How can an antibody grip a surface where greasy and polar side chains lie side by side? This site on an N-acetyltransferase from Microbacteriaceae is built mostly of strands, with valine and leucine set among histidines, arginines and a glutamate. A binder has to cover the nonpolar patches without leaving buried polar groups unpaired.

Target sequence: MNDITHEPDAHRYVLRRGGELVSALEYRDQGAGTVMHHTVTVPKFRGHGFAGELVEFAVNDVEARGAGPIIPSCWYVADWFARHPERRALLSRG

Starting antibody Fv: VH: QVQLVQSGAEVKKPGASVKVSCKAFGYTFTDYEIHWVRQAPGQGLEWVGWISPDYGLINYAQKFQGRVTMTRDTSISTAYMELSRLRSDDTAVYYCARWNQRLWALDIWGQGTMVTVSS VL: DIQMTQSPSSVSASVGDRVTIACRASESIIDLLNWYQQRPGKAPQLLIYANDELQSGVPSRFSGSGSGTDFTLTINSLQPEDFATYYCQQLLFSTSTFGGGTKLEIK

Here is the predicted structure of the unmutated complex.
Amino acid sequence: MNDITHEPDAHRYVLRRGGELVSALEYRDQGAGTVMHHTVTVPKFRGHGFAGELVEFAVNDVEARGAGPIIPSCWYVADWFARHPERRALLSRG
Amino acid sequence: QVQLVQSGAEVKKPGASVKVSCKAFGYTFTDYEIHWVRQAPGQGLEWVGWISPDYGLINYAQKFQGRVTMTRDTSISTAYMELSRLRSDDTAVYYCARWNQRLWALDIWGQGTMVTVSS
Amino acid sequence: DIQMTQSPSSVSASVGDRVTIACRASESIIDLLNWYQQRPGKAPQLLIYANDELQSGVPSRFSGSGSGTDFTLTINSLQPEDFATYYCQQLLFSTSTFGGGTKLEIK
């Protein structure tokens, strides 16, 4: 069972499976926005869509918290937004 | 073709500062972090920190916090590391290296810059 | 910070030998461990990433293994060009540390 949590003191979102770390997304607060700068998936869990689930959760959480805009400083998050054009409004303060 | 070319050797006195440059060739400079790693004579590799050229995000090893400044000039695809209040144990070869996020590794290294701190 | 302990600090071996080099992390690094080779007077070069993936151009006699906190670099059938110092590295959560290095001397 996947468990995704926001760890605000550490500035990251973490996906765990059975207590085991699977994927992490790191960010920094920058002005009114959120810079997502590192996304990593444990090598043995790559290719299963876990990083995509994590990014989606993080994007939804940033939106819900009003912490936008989102600045995709890592390749995976930038690629995620390219594949989800309906969410691109979150890249600007609109 | 992909390479990092660093500035030449420096000799400094204690208390001075040094600024090492690292120019990127053959790839899009703003797509990759630059990490700085130093190596004292006869010693191992020591991570100094990284800079993200796109937004200028930085992260320094705690040991260097307050003495190191990493900057970049994206118009000339060049990263810089400046170390201040030099002391003799800062004598080392300073490397820049490209962080490849898809590999999660430092895949391209500069040739190194020797910085000698002596009175 | 995560401490990386590398052993042995040096080893002498003959051409054709099998050599193993150990690297231990002070806490789990989730198999995000890299190995670098540094020949005398040269910059380090990436050898293995993600624990067991060979970088392009690296001979198949090199292999990485391990998990969690304990990792091993193995050279099967040591060659003269393998005279070098080997470093492990972790970079989890935006900070990095290297192991202390293992100097491989060929008899």
């Amino acid at each position: 069972m996947n468990d995704i949590t926001h760890e605000p003191d550490a500035h990251r979102y973490v996906l765990r499976r059975g207590g085991e770390l699977v994927s992490a997304l790191e960010y920094r607060d920058q002005g009114a926005g959120t810079v997502m700068h590192h996304t990593v998936t444990v090598p043995k869990f790559r290719g299963h869509g876990f990083a995509g689930e994590l990014v989606e959760f993080a994007v939804n959480d940033v939106e819900a918290r009003g912490a936008g805009p989102i600045i995709p400083s890592c390749w995976y998050v930038a690629d995620w937004f390219a594949r989800h054009p309906e969410r691109r409004a979150l890249l600007s303060r609109g | 073709q992909v390479q990092l070319v660093q500035s030449g050797a420096e000799v400094k006195k204690p208390g001075a500062s040094v600024k090492v440059s690292c120019k990127a060739f053959g790839y899009t400079f703003t797509d990759y972090e630059i990490h700085w790693v130093r190596q004292a004579p006869g010693q191992g590799l020591e991570w100094v920190g990284w800079i993200s050229p796109d937004y200028g995000l930085i992260n320094y090893a705690q040991k260097f916090q307050g003495r190191v400044t990493m900057t970049r000039d994206t118009s000339i695809s060049t990263a810089y590391m400046e170390l201040s209040r030099l002391r003799s144990d800062d004598t080392a070869v300073y490397y820049c290296a490209r962080w490849n996020q898809r590999l999660w590794a430092l895949d391209i290294w500069g040739q190194g810059t020797m910085v000698t701190v002596s009175s | 910070d995560i401490q990386m302990t590398q052993s042995p600090s040096s080893v002498s071996a003959s051409v054709g030998d099998r050599v193993t080099i150990a690297c231990r992390a002070s806490e789990s690094i989730i198999d995000l461990l890299n190995w670098y080779q540094q020949r005398p007077g040269k910059a380090p070069q990436l050898l293995i990433y993600a624990n067991d993936e060979l970088q392009s151009g690296v001979p198949s006699r090199f292999s990485g293994s391990g998990s969690g906190t304990d990792f091993t670099l193995t050279i099967n059938s040591l060659q003269p060009e393998d005279f070098a110092t080997y470093y492990c590295q972790q970079l989890l959560f935006s900070t990095s540390t290297f192991g202390g290095g293992t100097k491989l001397e060929i008899k």

Every structure and outcome here is computed, and none rests on measurement. Numbering is sequential along each chain. Antibody residues are marked heavy or light, and unmarked residues belong to the target. Each mutant is compared with the reference, the best design so far.

## Light 94

What does light S94F do? Computed binding goes down. Serine hydrogen-bonds to E26 through both side chain and backbone. Phenylalanine keeps only the backbone bond while resting against E26, R28 and H37, and heavy Q101 changes partners. The added surface probably cannot repay the lost polar contacts.

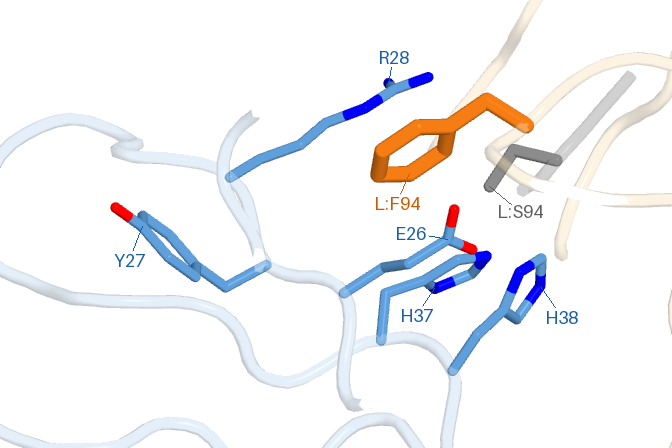
Light S94F near E26, R28 and H37, with the old side chain gray, the new one orange and target residues blue. Only one of the repeated predictions is pictured each time, with dashes for its possible hydrogen bonds; some don't hold up in repeat predictions, and the text doesn't count them.

## Light 30

Does the swap light I30L matter? Predicted binding stays about the same, and the reference stands. Both isomers lie against L21 and V42, so moving the branch point seems to offer this nonpolar patch nothing new.

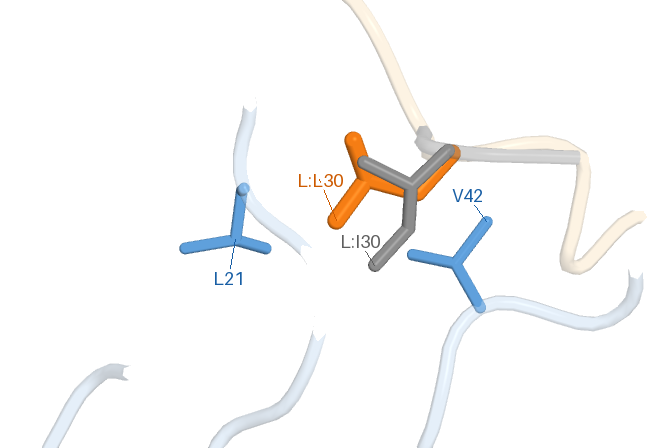
Light I30L beside L21 and V42.

## Heavy 58 and 59

How does heavy I58Q/N59D fare? It is predicted to bind worse. Heavy 58 keeps its backbone hydrogen bond to R28, and heavy D59 forms a salt bridge with that arginine, which asparagine only grazed. These contacts do not explain the decline.

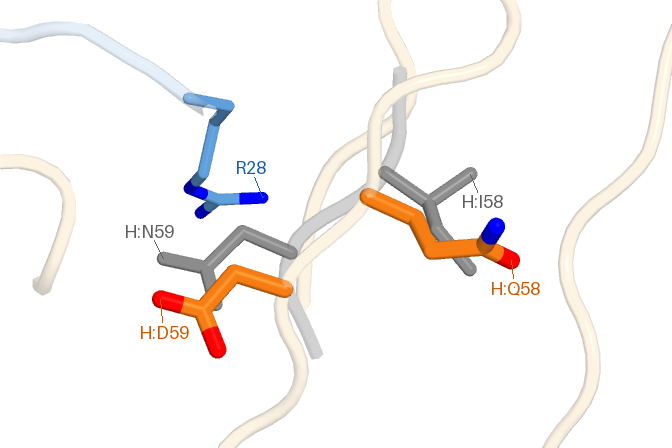
Heavy I58Q/N59D beside R28.

## Heavy 33 and 101

What follows from heavy E33H/Q101N? This mutant is a far poorer predicted binder. Heavy 33 trades its hydrogen bond and packing with H38 for contact with H37 and a bond to the S73 backbone. Heavy Q101 bonded to the backbones of H37 and W75, whereas the shorter asparagine merely brushes T39. Either loss could be responsible.

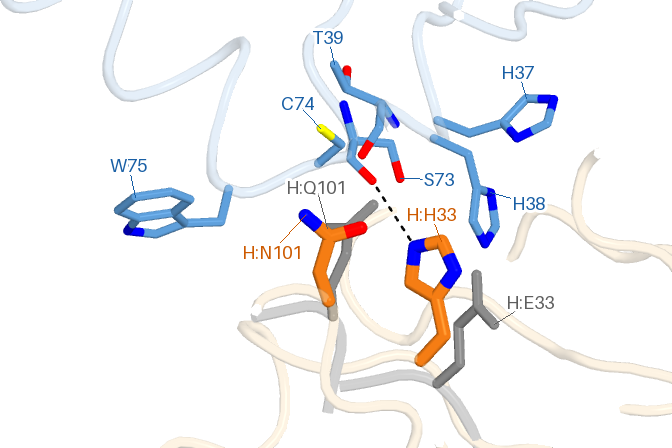
Heavy E33H/Q101N with H37, H38, T39, S73 and W75.

## Heavy 100 and light 30

What happens with heavy N100D/light I30M? The mutant is predicted to bind more tightly and becomes the reference. Methionine keeps L21 and V42 and also reaches S23, V40 and T41, plausibly because a long, flexible chain can follow the strand surface. Heavy 100 has no lasting target contact in either form, but an indirect contribution cannot be excluded.

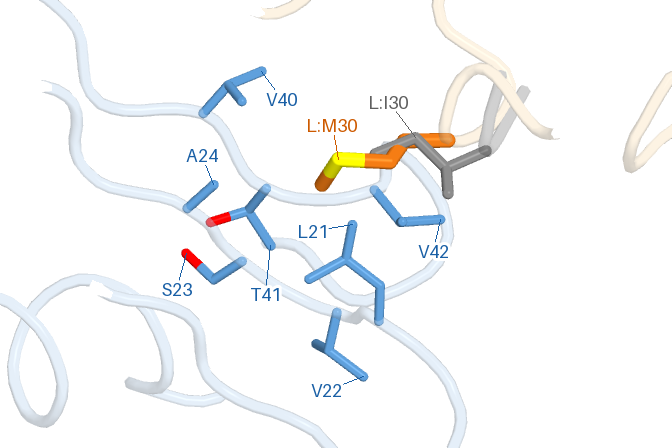
Light I30M with L21, S23, V40, T41 and V42.

## Heavy 101 and light 92

Where does heavy Q101E/light L92F lead? Computed binding goes down sharply. Glutamate retains the bond to the W75 backbone and lies against C74 and W75, while light 92 shifts from skimming V40 to skimming L21. Light M30 loses V40, and heavy L57 loses V35. Burying a new charge may be costly, though the pairing leaves the cause open.

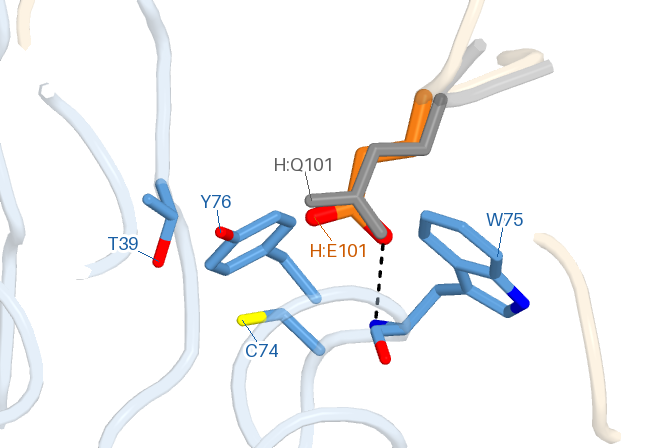
Heavy Q101E near T39, C74, W75 and Y76.

## Heavy 99

What is the effect of heavy W99F? The predicted effect is positive, and the swap is carried forward. Tryptophan pressed against H38, which phenylalanine hardly reaches. Meanwhile heavy W50 gains contact with H37, heavy D54 bonds to S73, and heavy Q101 moves its bond from the backbone of W75 to that of H37. The smaller ring may let its neighbors settle.

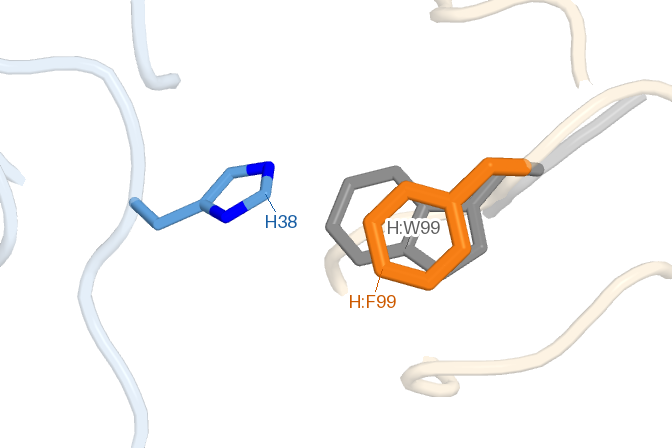
Heavy W99F beside H38.

## An acid at light 32

How does the site respond to light L32D? The mutant is predicted to bind more weakly. Leucine covered V40 and P43; aspartate keeps P43 and forms a salt bridge with R46, but leaves V40. The ion pair seems a poor exchange for a well-fitted nonpolar contact.

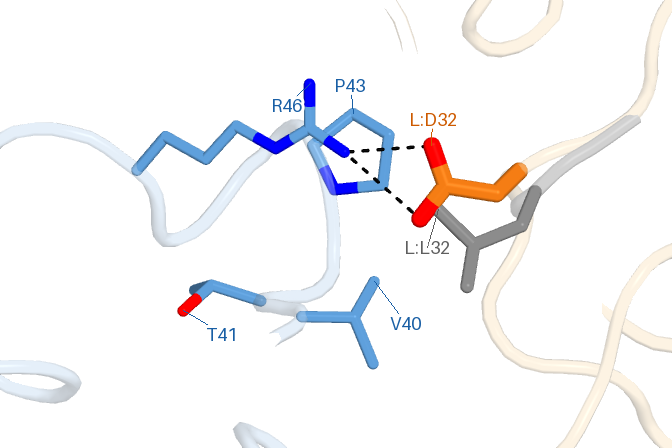
Light L32D with V40, P43 and R46.

## Heavy 55 and 104

What comes of heavy Y55H/W104K? The predicted effect is negative. Histidine stays on I71 but gives up S73. Tryptophan spanned H38, T39 and V40, while lysine touches V40 and bonds to the T39 backbone. Losing the broad ring over H38 is a plausible cost, although neither swap is tested alone.

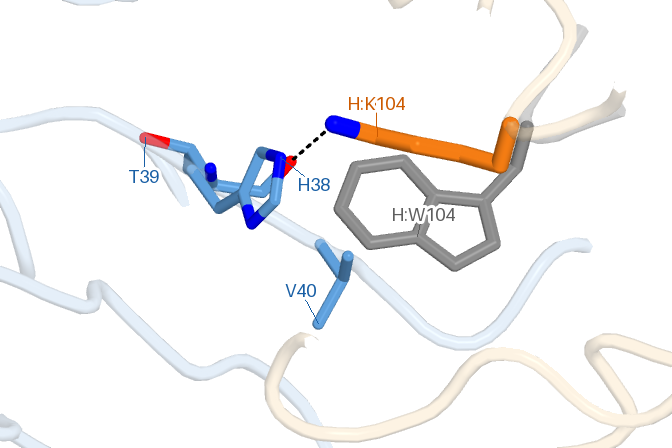
Heavy W104K with H38, T39 and V40.

## Heavy 102 and light 31

How does heavy R102Y/light D31N compare? It is predicted to bind far worse. Arginine lay against W75, whereas tyrosine leaves that ring and bonds to R46 through its own backbone. Light 31 loses its contact with P43. Both swaps give up contact with helical residues, and either may matter.

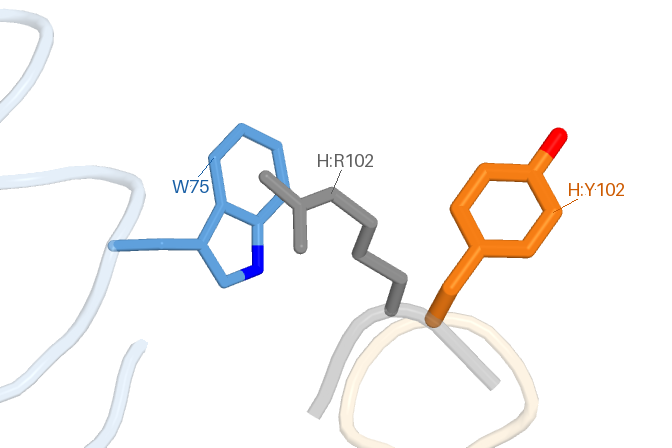
Heavy R102Y beside W75.

## A ring at light 32

What about light L32Y? Computed binding drops steeply. Tyrosine keeps leucine's contacts with V40 and P43, adds T41 and R46, and hydrogen-bonds to the T41 backbone and to R46. Those contacts do not account for the result, though the ring may be too bulky here.

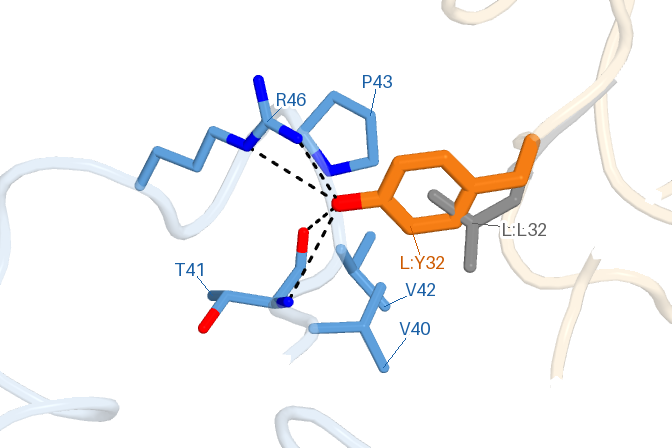
Light L32Y with V40, T41, P43 and R46.

## Light 93

What does light F93R change? It makes a much poorer predicted binder. Phenylalanine rested on R12, L21 and E26. Arginine makes a backbone bond to E26 but loses that packing and brings its positive charge near R12. Repulsion probably adds to the cost of removing the ring.

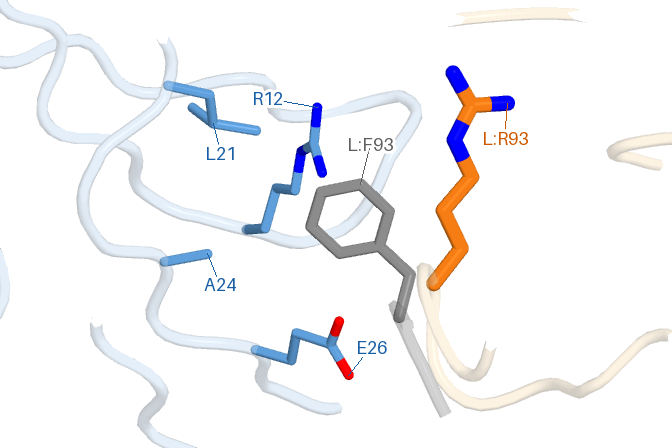
Light F93R with R12, L21, A24 and E26.

## Heavy 57 and 101

Which way does heavy L57I/Q101E go? The mutant is predicted to bind more weakly. Heavy 57 keeps R28 but exchanges H37 for V35. Heavy 101 stays against C74 and W75, with its hydrogen bond moving from the H37 backbone to that of W75. Glutamate lacks glutamine's amide donor, which may count against both mutants that carry it.

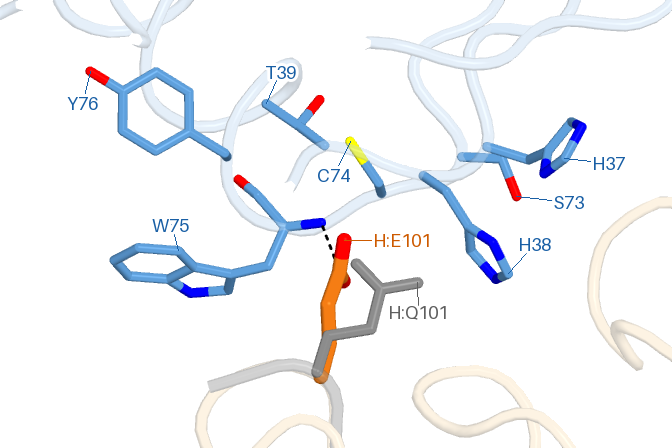
Heavy Q101E with H37, C74 and W75.

## Heavy 55 and light 91

What results from heavy Y55Q/light L91F? Computed binding goes up, and both swaps enter the reference. Glutamine retains I71 but not S73. At light 91, leucine had no steady partner, while phenylalanine reaches H38. Enclosing that histidine with another ring is an appealing explanation, but the credit belongs to the pair.

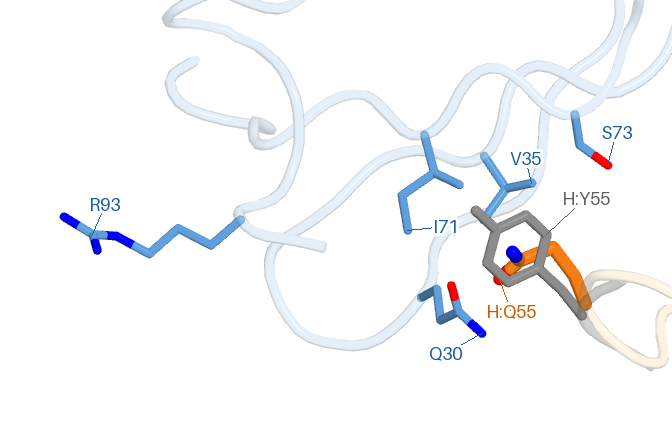
Heavy Y55Q with Q30, V35, I71 and S73.

## Heavy 59 and light 93

How does heavy N59Q/light F93D turn out? The predicted effect is strongly negative. In the reference, heavy N59 grazes R28 and light F93 covers R12, L21 and E26. The mutant cannot be placed reliably on the target, so its contacts are unknown. Replacing the ring with an acid near E26 may be unfavorable.

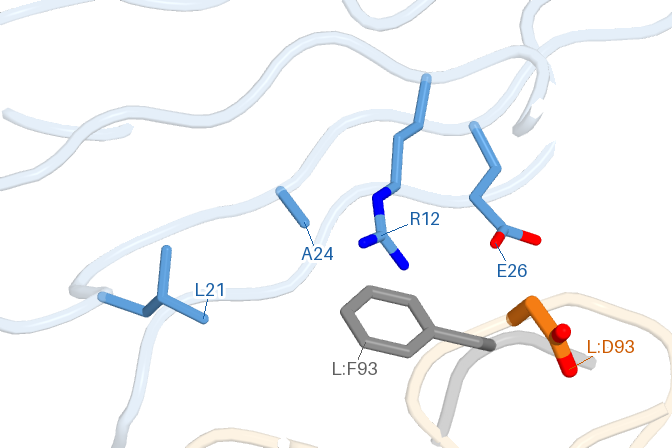
Light F93D with R12, L21, A24 and E26.

## Light 32 and 91

What does light L32F/F91V bring? It is predicted to bind much more weakly. Phenylalanine at light 32 adds T41 and V42 to V40 and P43, but nearby light M30 loses S23 and V40. Valine at light 91 no longer reaches H38. Crowding would fit the result for light L32Y, though uncovering H38 may contribute too.

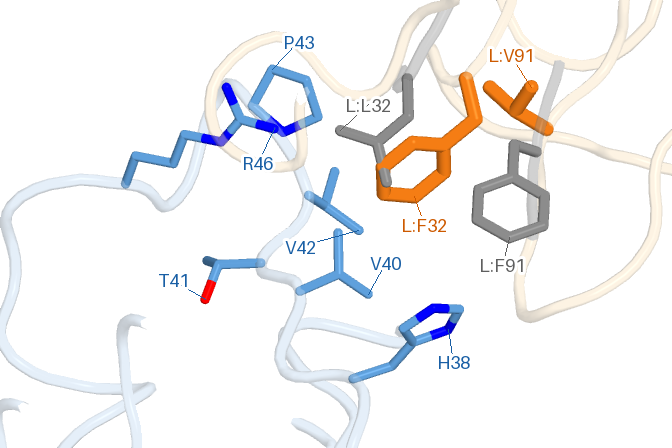
Light L32F/F91V with H38, V40, T41, V42 and P43.

## Light 31 and 93

Does light D31I/F93Y alter the picture? Computed binding falls a long way. Light D31 only brushed V42 and P43, while light F93 sat against R12, L21 and E26. No dependable arrangement emerges for the mutant, so contacts cannot tell whether the lost charge or the added hydroxyl matters more.

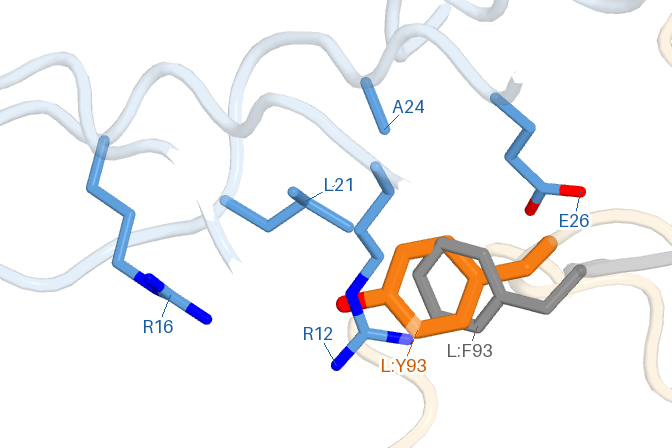
Light F93Y with R12, R16, L21 and E26.

## Heavy 33 and 57

And heavy E33D/L57I? Predicted binding is essentially unchanged, so neither swap is kept. The shorter acid still hydrogen-bonds to H38 but no longer lies against it. Isoleucine keeps H37 and adds R28 and V35. Both swaps may be tolerated, or their effects may cancel.

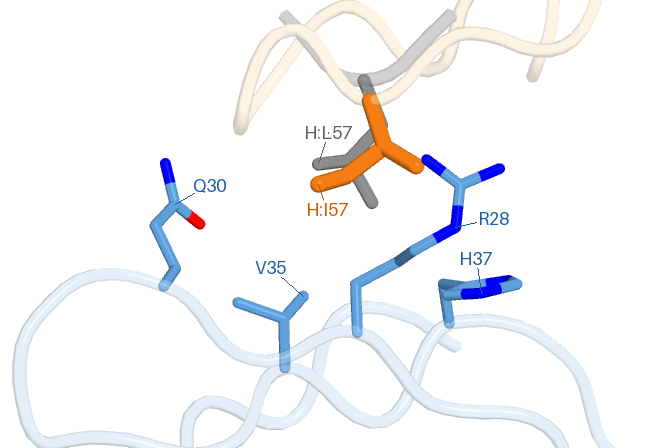
Heavy L57I with R28, Q30, V35 and H37.

## What this target wants

The best design overall carries heavy Y55Q/W99F/N100D and light I30M/L91F. It is predicted to bind far better than the start, and its interface is modelled with confidence.

Its sequence: VH: QVQLVQSGAEVKKPGASVKVSCKAFGYTFTDYEIHWVRQAPGQGLEWVGWISPDQGLINYAQKFQGRVTMTRDTSISTAYMELSRLRSDDTAVYYCARFDQRLWALDIWGQGTMVTVSS VL: DIQMTQSPSSVSASVGDRVTIACRASESIMDLLNWYQQRPGKAPQLLIYANDELQSGVPSRFSGSGSGTDFTLTINSLQPEDFATYYCQQFLFSTSTFGGGTKLEIK

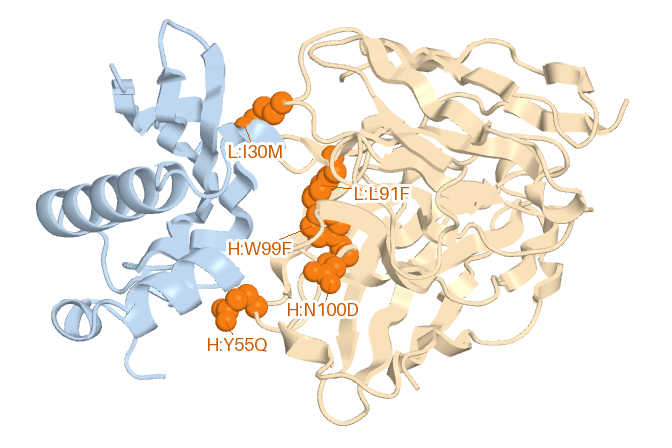
The whole final complex, with the target pale blue, the binder pale orange and side chains that differ from the start as orange spheres.

The predictions favor surrounding H38 with the rings of heavy W50, heavy W104 and light F91, with an acid at heavy 33 as its hydrogen-bond partner. Nearby, at heavy 99, they prefer phenylalanine to tryptophan. The patch formed by L21 and V40 to P43 appears to suit nonpolar chains without rings: a long, flexible methionine at light 30 and a compact leucine at light 32. Phenylalanine is favored at light 93, against R12, L21 and E26, as is a small hydroxyl at light 94 to bond with E26.

On the other side, the favored design has a neutral amide, heavy Q101, reaching the H37 backbone, and heavy R102 lying against W75. Heavy D54 bonds to S73, heavy Q55 and heavy L57 cover I71 and H37, and the backbone of heavy I58 holds R28. Preferences drawn from paired swaps or from contacts alone are less certain.

The predictions argue against an acid or a large ring at light 32, a positive charge at light 93 and phenylalanine at light 94. More tentatively, they discourage other replacements of light F93 and shortening or charging heavy Q101. On this surface, an extra salt bridge or a wider spread of contacts does not by itself make a better predicted binder.